# Substitutions in a minibinder against an anti-sigma factor antagonist

The starting design was a helical minibinder of 71 residues, set against a mostly helical surface of an anti-sigma factor antagonist from Flavobacteriia.

Target: MKFEIIEKPSYDLLVSKVEKIDASNATELRGLFTELQNKSRNKVVVDLSDTKYCDSSGLSALLLGHRNCRDTNGKFVVCGIQPMVDKLIKIAQLDKVLQIAGSREKAEQEIG

Starting design: SEEEILDRLTRRLQRKVKRLVKKFPGRAAELRRILKKALDYVRELRAAGDHEDAQEVLEFSQLYLRELDAQ

Folding the sequences together gives this model.
Amino acid sequence: MKFEIIEKPSYDLLVSKVEKIDASNATELRGLFTELQNKSRNKVVVDLSDTKYCDSSGLSALLLGHRNCRDTNGKFVVCGIQPMVDKLIKIAQLDKVLQIAGSREKAEQEIG
Amino acid sequence: SEEEILDRLTRRLQRKVKRLVKKFPGRAAELRRILKKALDYVRELRAAGDHEDAQEVLEFSQLYLRELDAQ
Repeated sequence: MKFEIIEKPSYDLLVSKVEKIDASNATELRGLFTELQNKSRNKVVVDLSDTKYCDSSGLSALLLGHRNCRDTNGKFVVCGIQPMVDKLIKIAQLDKVLQIAGSREKAEQEIG
Repeated sequence: SEEEILDRLTRRLQRKVKRLVKKFPGRAAELRRILKKALDYVRELRAAGDHEDAQEVLEFSQLYLRELDAQ
């Protein structure tokens, strides 16, 4: 199992179980966001606490999930970002696009 | 080679910024600042031999510009 979706009362929690999100698993991640969209689920927290690295393929998948939620007036929050991924996101200014929370608890608060 | 890949990705990013400046001239200073910041970090990473990280900076920056373009 690479990614797990846990349905919560007011949102869905996607937990990454992989050390690296890259081209080998990004299509699976996109498929999960498409599945949530097909079910009209538009409040999502992505927990990357177990993921040390995410390349541009993985980031593109996260941006798909973000757009799906934004376009339906939902919310998409990422938490648990480790230092290497955080550095790349900030250098590229993607923290102005993705909503990033310092913990799962804060992400749940932002979902509201 | 890794250097040739980085040069190609750099030119691609520069072309994207040039196109966006023409489409959105009121954002030219912002777009040029994004490019400068990315290229400065790429230069630092290339000098340190961190070519994989330099490639990711260029690719992450391209994704940001695509999101900006979609606004």

The binder's third helix supplied most of the interface. Its Phe60 lay among target Leu59, Leu88, Ile89 and Leu94, while its Leu63 and Tyr64 extended the packing toward target Leu63 and Val97. Binder Tyr41 and Val57 covered target Ile91. Among polar contacts, binder Glu56 and Glu59 hydrogen-bonded to target Ser56, and binder Glu67 paired with target Arg67.

All structures and binding outcomes here were predictions, untested by experiment. Each mutant was made from, and compared with, the best design so far, called the template.

## Asp53Leu, Glu56Phe, Phe60Asp and Glu67Pro

Together, Asp53Leu, Glu56Phe, Phe60Asp and Glu67Pro made predicted binding far worse, and no reliable pose emerged. A charge among the target's leucines and a proline in the binder's helix were both plausible causes, but neither was tested alone.

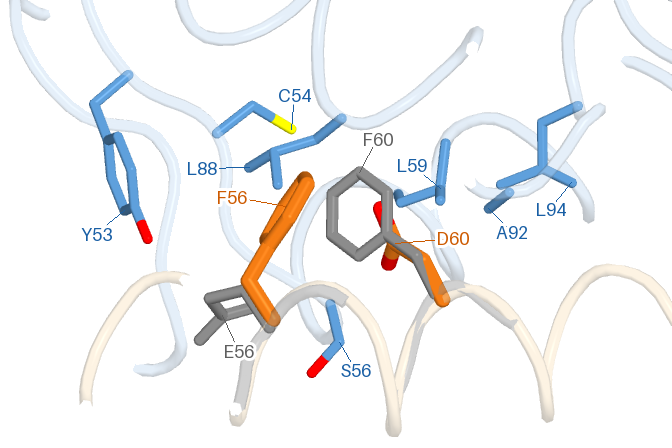
Phe60Asp and Glu56Phe overlaid on the template's pose near target Ser56, Leu59 and Leu88, with old side chains gray, new ones orange and target residues blue. The close-ups each come from a single predicted structure, whose polar contacts are dashed; the text counts only contacts that most of the models share.

## Ile34Met, Val57Tyr, Phe60Leu and Glu67Asp

The mutant with Ile34Met, Val57Tyr, Phe60Leu and Glu67Asp was predicted to bind worse. Its placement was uncertain, though tyrosine may have crowded target Ile91, and aspartate may have fallen short of target Arg67.

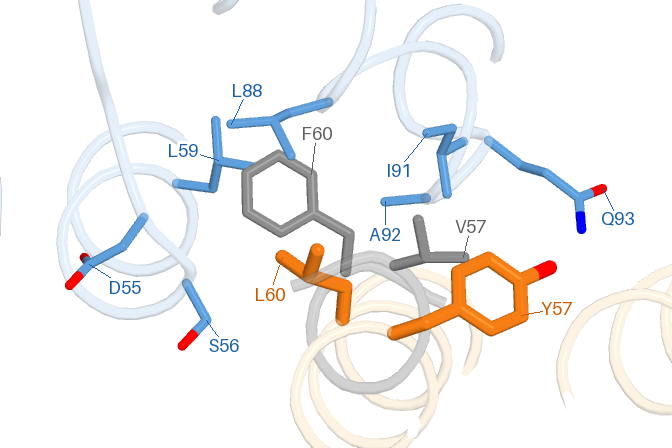
Phe60Leu and Val57Tyr beside target Leu59, Leu88 and Ile91.

## Tyr41Ile

Tyr41Ile left predicted binding about the same. Isoleucine rested against target Ile91 as tyrosine had, suggesting that this contact did not require a ring. The template kept tyrosine.

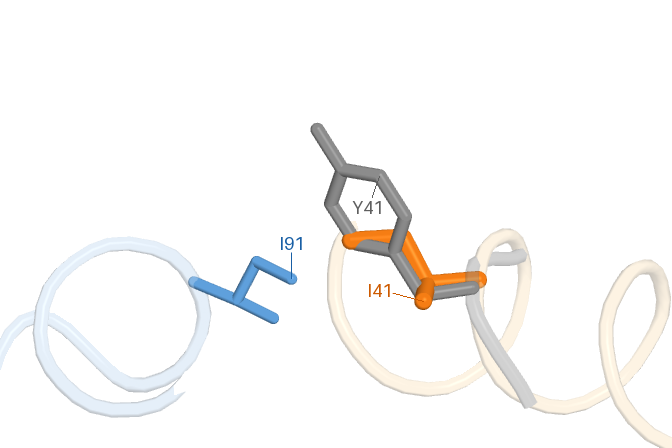
Tyr41Ile beside target Ile91.

## Phe60Ala

With Phe60Ala, the design was predicted to bind far better, and it became the template. Phenylalanine had touched target Asp55, Ser56, Leu59, Leu88, Ile89 and Leu94, whereas alanine reached only Leu88. Binder Glu59 also stopped packing against target Ser56 but kept its hydrogen bond.

Lost contacts alone could not explain the gain. Possibly the ring was too bulky for this site, and alanine, which also favors helices, let the binder settle more comfortably.

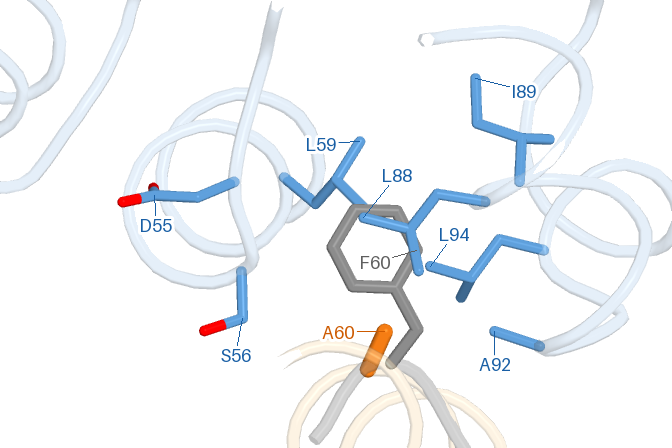
Phe60Ala among target Leu59, Leu88, Ile89 and Leu94.

## Val57Lys

Val57Lys was predicted to bind far worse. Valine had leaned on target Ile91, while the mutant found no dependable pose. A long, charged side chain probably suited this nonpolar patch poorly, since burying a charge strips it of water.

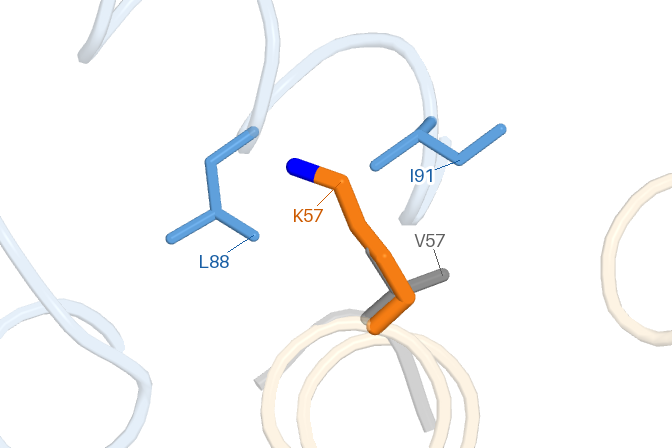
Val57Lys near target Leu88 and Ile91.

## Tyr41Ile, Glu59Asp, Ser61Ala and Glu67Ala

Much worse binding was predicted for Tyr41Ile, Glu59Asp, Ser61Ala and Glu67Ala combined. In the template, binder Tyr41 hydrogen-bonded to target Lys87, and binder Glu67 formed salt bridges with target Arg67 and Arg70. Removing those polar groups may have mattered, but the complex was too uncertain to show it.

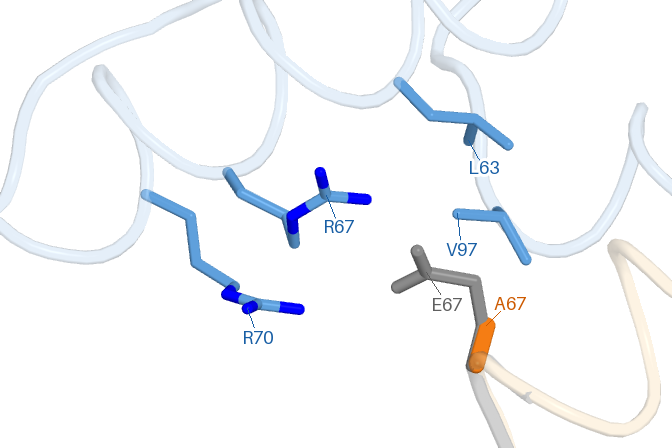
Glu67Ala overlaid on the template's pose near target Arg67 and Arg70.

## Tyr64Leu

Tyr64Leu made little difference to predicted binding and was not kept. Tyrosine had spanned target Gln93, Leu94, Lys96 and Val97. Leucine retained Gln93 and Leu94, and binder Tyr41 lost its packing against target Lys87. A smaller hydrophobic side chain apparently sufficed.

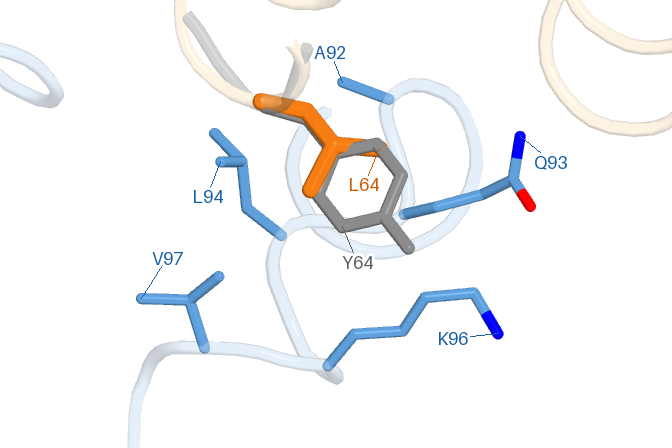
Tyr64Leu beside target Gln93, Leu94, Lys96 and Val97.

## Glu59Ser

The Glu59Ser mutant was predicted to bind worse. Glutamate had hydrogen-bonded to target Ser56, which the shorter serine hardly reached. One substitution could not establish whether the bond or some other property of the side chain mattered.

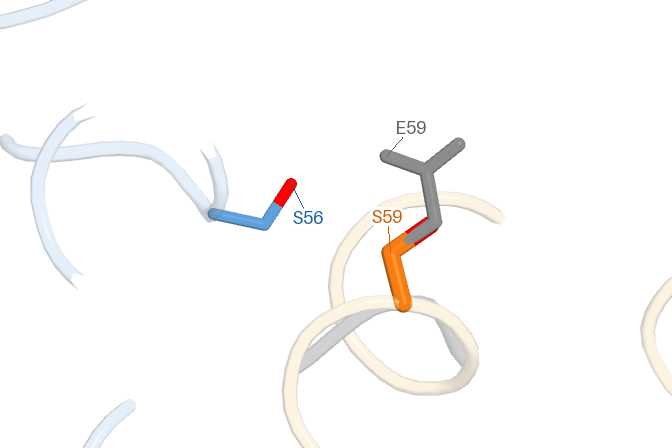
Glu59Ser beside target Ser56.

## Tyr64Lys

Predicted binding worsened with Tyr64Lys. Lysine kept contact with target Gln93 and Leu94 and hydrogen-bonded to the Gln93 backbone, but gave up Lys96 and Val97. Binder Ile34 also lost its packing against target Gln93. Since leucine had tolerated a similarly reduced footprint, the likelier problem was a positive charge near target Leu94 and Lys96.

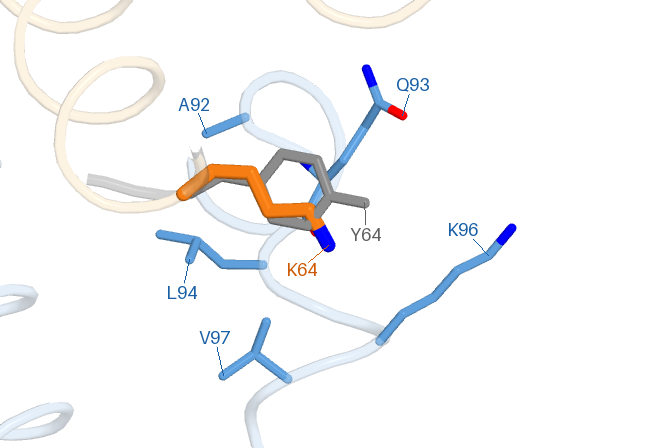
Tyr64Lys near target Gln93, Leu94 and Lys96.

## Glu56Ala, Leu63Glu, Tyr64Phe and Glu67Ala

A mutant carrying Glu56Ala, Leu63Glu, Tyr64Phe and Glu67Ala was predicted to bind far worse and could not be placed reliably. Binder Leu63 had nestled against target Ser56, Leu59, Ser60 and Leu63. A carboxylate on that largely nonpolar surface was one suspect, alongside the removed salt bridges of binder Glu67.

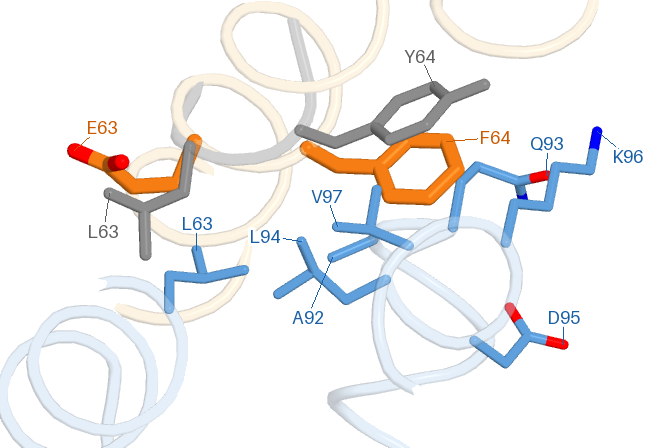
Tyr64Phe and Leu63Glu overlaid on the template's pose near target Leu63, Leu94 and Val97.

## Ile34His, Tyr41Gln, Glu56Gly and Tyr64His

Ile34His, Tyr41Gln, Glu56Gly and Tyr64His together sharply worsened predicted binding, leaving the pose unresolved. Side chains that had covered target Ile91, Gln93 and Leu94 became more polar, and glycine may have loosened the binder's third helix.

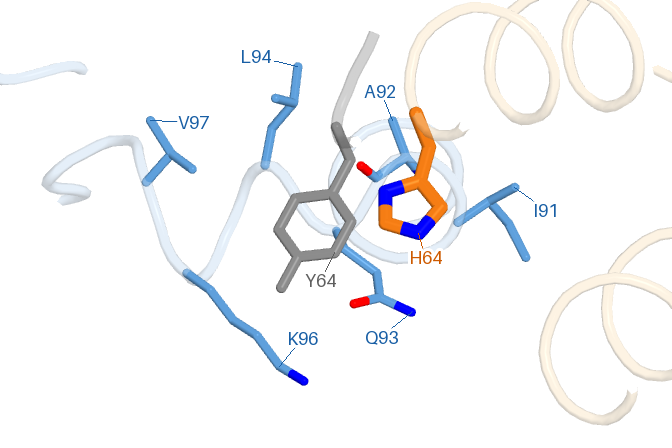
Tyr64His near target Gln93, Leu94 and Val97.

## Ala60Met

Ala60Met was predicted to bind far worse. Methionine kept alanine's contact with target Leu88 and regained Asp55, Ser56 and Leu59, much as phenylalanine had. Both large residues thus touched more of the target yet fared worse, supporting the inference that space here was tight.

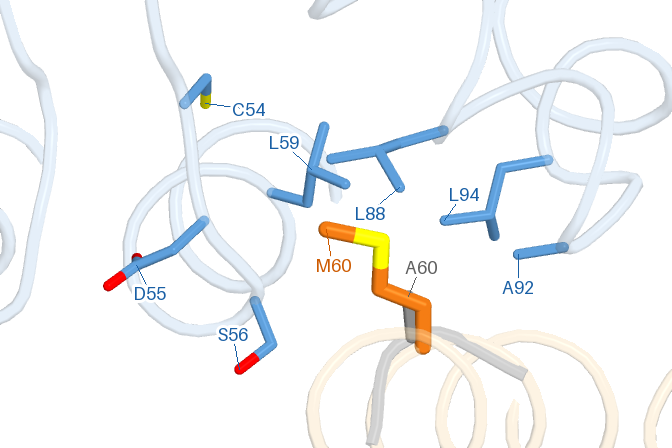
Ala60Met among target Asp55, Ser56, Leu59 and Leu88.

## Tyr41Arg, Glu56Gln, Leu63Phe and Glu67Lys

For Tyr41Arg, Glu56Gln, Leu63Phe and Glu67Lys, the prediction was far worse binding, with no trustworthy pose. The new positive charges occupied positions that had faced target Lys87, Arg67 and Arg70. Repulsion may have contributed, as may the bulk of phenylalanine.

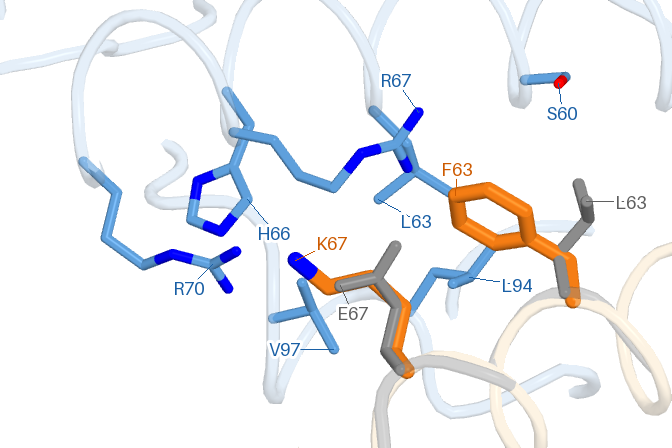
Leu63Phe and Glu67Lys overlaid on the template's pose near target Leu63, Arg67 and Arg70.

## Ile34Gly

The Ile34Gly mutant was predicted to bind far better and became the template, retaining Ala60. Isoleucine, in the binder's second helix, had pressed against target Gln93, which glycine only grazed. Removing the side chain may have relieved crowding beside this target loop, although the contacts did not establish a cause.

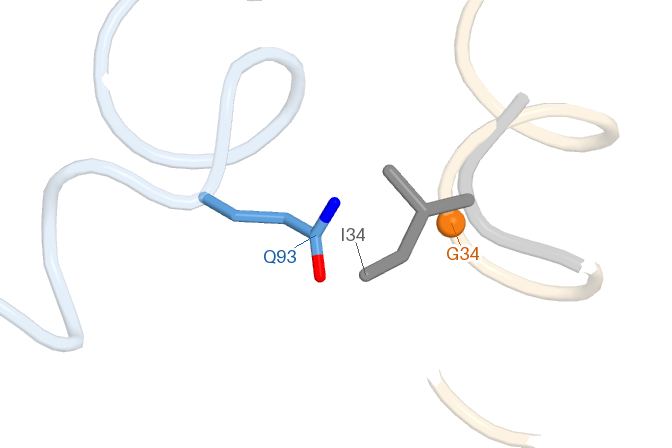
Ile34Gly beside target Gln93.

## Glu30Trp

Worse binding was predicted for Glu30Trp. Glutamate, also in the second helix, had formed a salt bridge with target Lys96, whereas tryptophan merely brushed Gln93 and Lys96. The ring apparently offered too little packing to replace the charge pair.

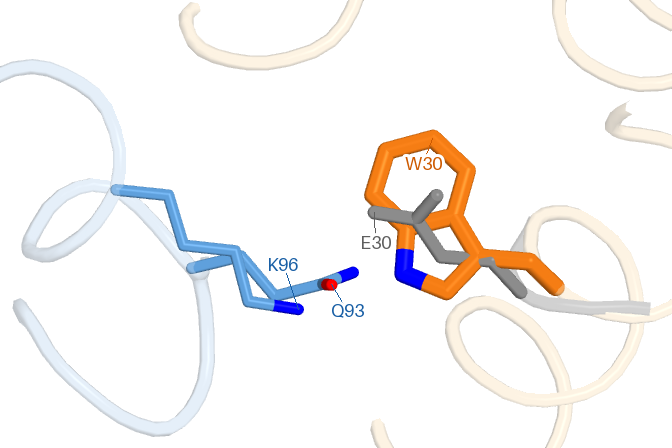
Glu30Trp near target Gln93 and Lys96.

## Tyr41Phe, Glu56His, Ala60Ser and Glu67Arg

With Tyr41Phe, Glu56His, Ala60Ser and Glu67Arg, the design was predicted to bind far worse, and its position became uncertain. Reversing the charge opposite target Arg67 and Arg70 was one possible cause, and placing a hydroxyl beside target Leu88 was another.

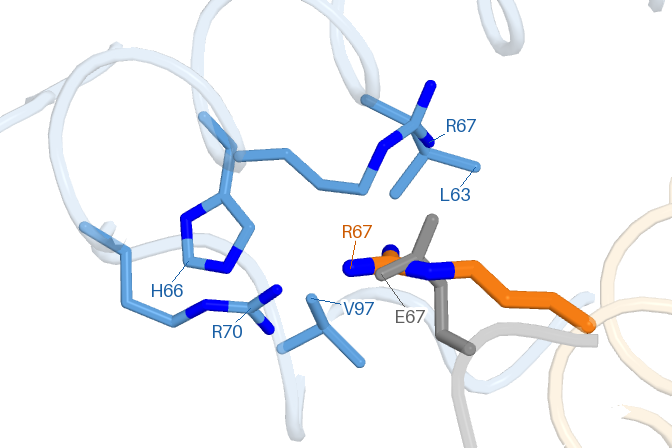
Binder Glu67Arg near target Leu63, Arg67 and Arg70.

## Asp53Tyr, Glu56Val, Leu65Tyr and Glu67Ile

The combination of Asp53Tyr, Glu56Val, Leu65Tyr and Glu67Ile was predicted to bind better, and all four entered the template. Two binder positions gained steady contacts: Tyr53 packed against target Tyr53 and Met84, and Tyr65 hydrogen-bonded to target Gln93.

Binder Val56 gave up hydrogen bonds to target Ser56, but removed a negative charge beside target Asp55 and reached Leu88. Binder Ile67 kept packing against target Leu63 and Val97 without the salt bridges, while binder Val57 lost contact with target Ile91. Broader coverage and less repulsion may have outweighed the losses, but no single substitution could be credited.

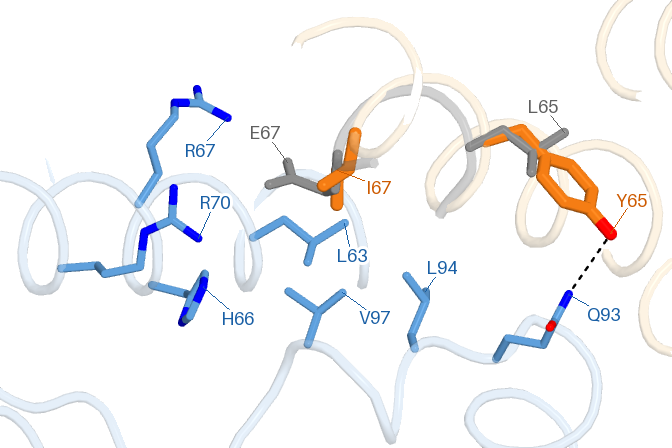
Glu67Ile and Leu65Tyr near target Leu63, Gln93 and Val97.

## Tyr53Met

Predicted binding held roughly steady with Tyr53Met, which was not adopted. Methionine met target Tyr53 and Met84 as tyrosine had, although binder Leu63 lost contact with target Ser56. Either large side chain seemed able to cover this patch.

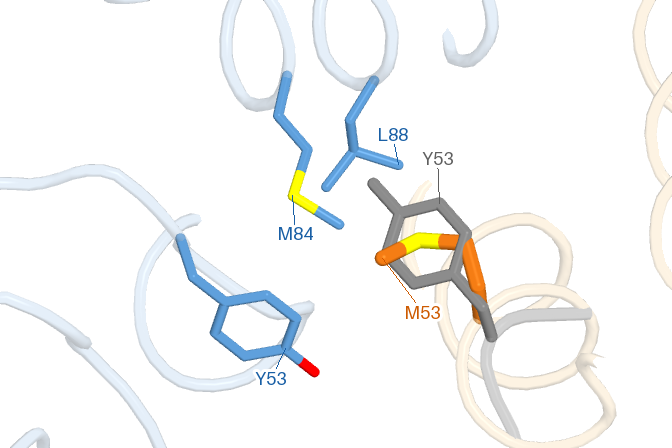
Binder Tyr53Met beside target Tyr53, Met84 and Leu88.

## Glu59Met

Glu59Met was predicted to bind about as well as the template, which kept glutamate. Methionine scarcely touched target Ser56, so the hydrogen bond appeared dispensable here. The contacts did not explain why serine had fared worse, though that comparison used an earlier template.

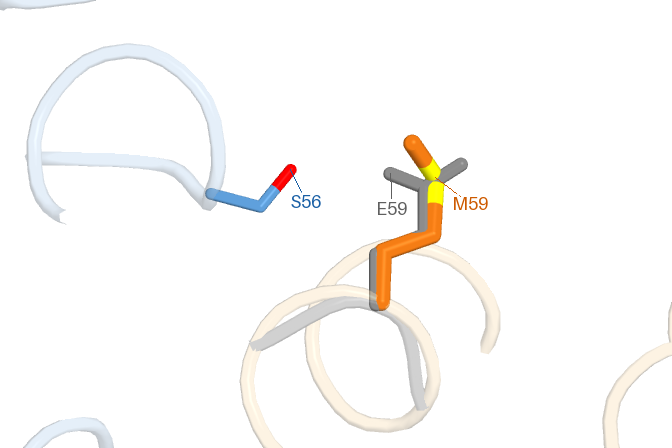
Glu59Met beside target Ser56.

## The resulting design

The best design carried Ile34Gly, Asp53Tyr, Glu56Val, Phe60Ala, Leu65Tyr and Glu67Ile. It was predicted to bind far better than the start, with a confidently modelled interface.

Final design: SEEEILDRLTRRLQRKVKRLVKKFPGRAAELRRGLKKALDYVRELRAAGDHEYAQVVLEASQLYYRILDAQ

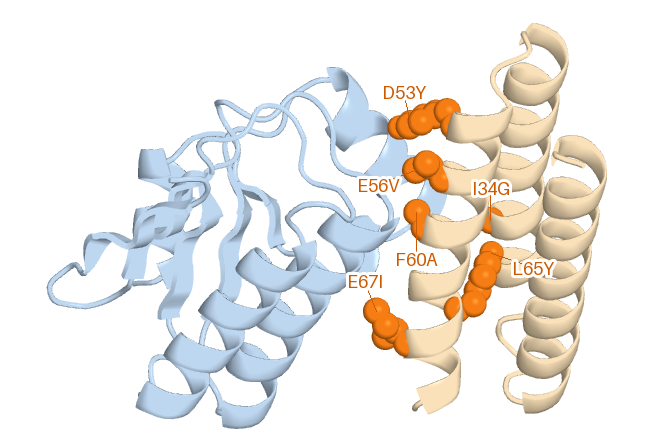
The whole final complex, with the target pale blue, the binder pale orange and side chains that differ from the start as orange spheres.

## What this target wanted from a binder

The predictions most clearly favored small residues at two binder positions: alanine at 60, facing target Leu88, and glycine at 34, beside target Gln93. Around them, they favored hydrophobic packing from binder Val57 on target Leu88, binder Leu63 on target Leu59 and Leu63, and an aromatic or aliphatic side chain at binder positions 41 and 64.

Binder Tyr53, Val56, Tyr65 and Ile67 were favored as a group, with methionine an equal alternative at 53. Glutamate suited binder position 30, opposite target Lys96, and either glutamate or methionine served at 59.

The predictions disfavored bulk at binder position 60, lysine at 57 or 64, serine at 59 and tryptophan at 30. Less certainly, because these appeared only in combinations, they argued against acidic residues at 60 or 63 and against proline or a positive charge at 67.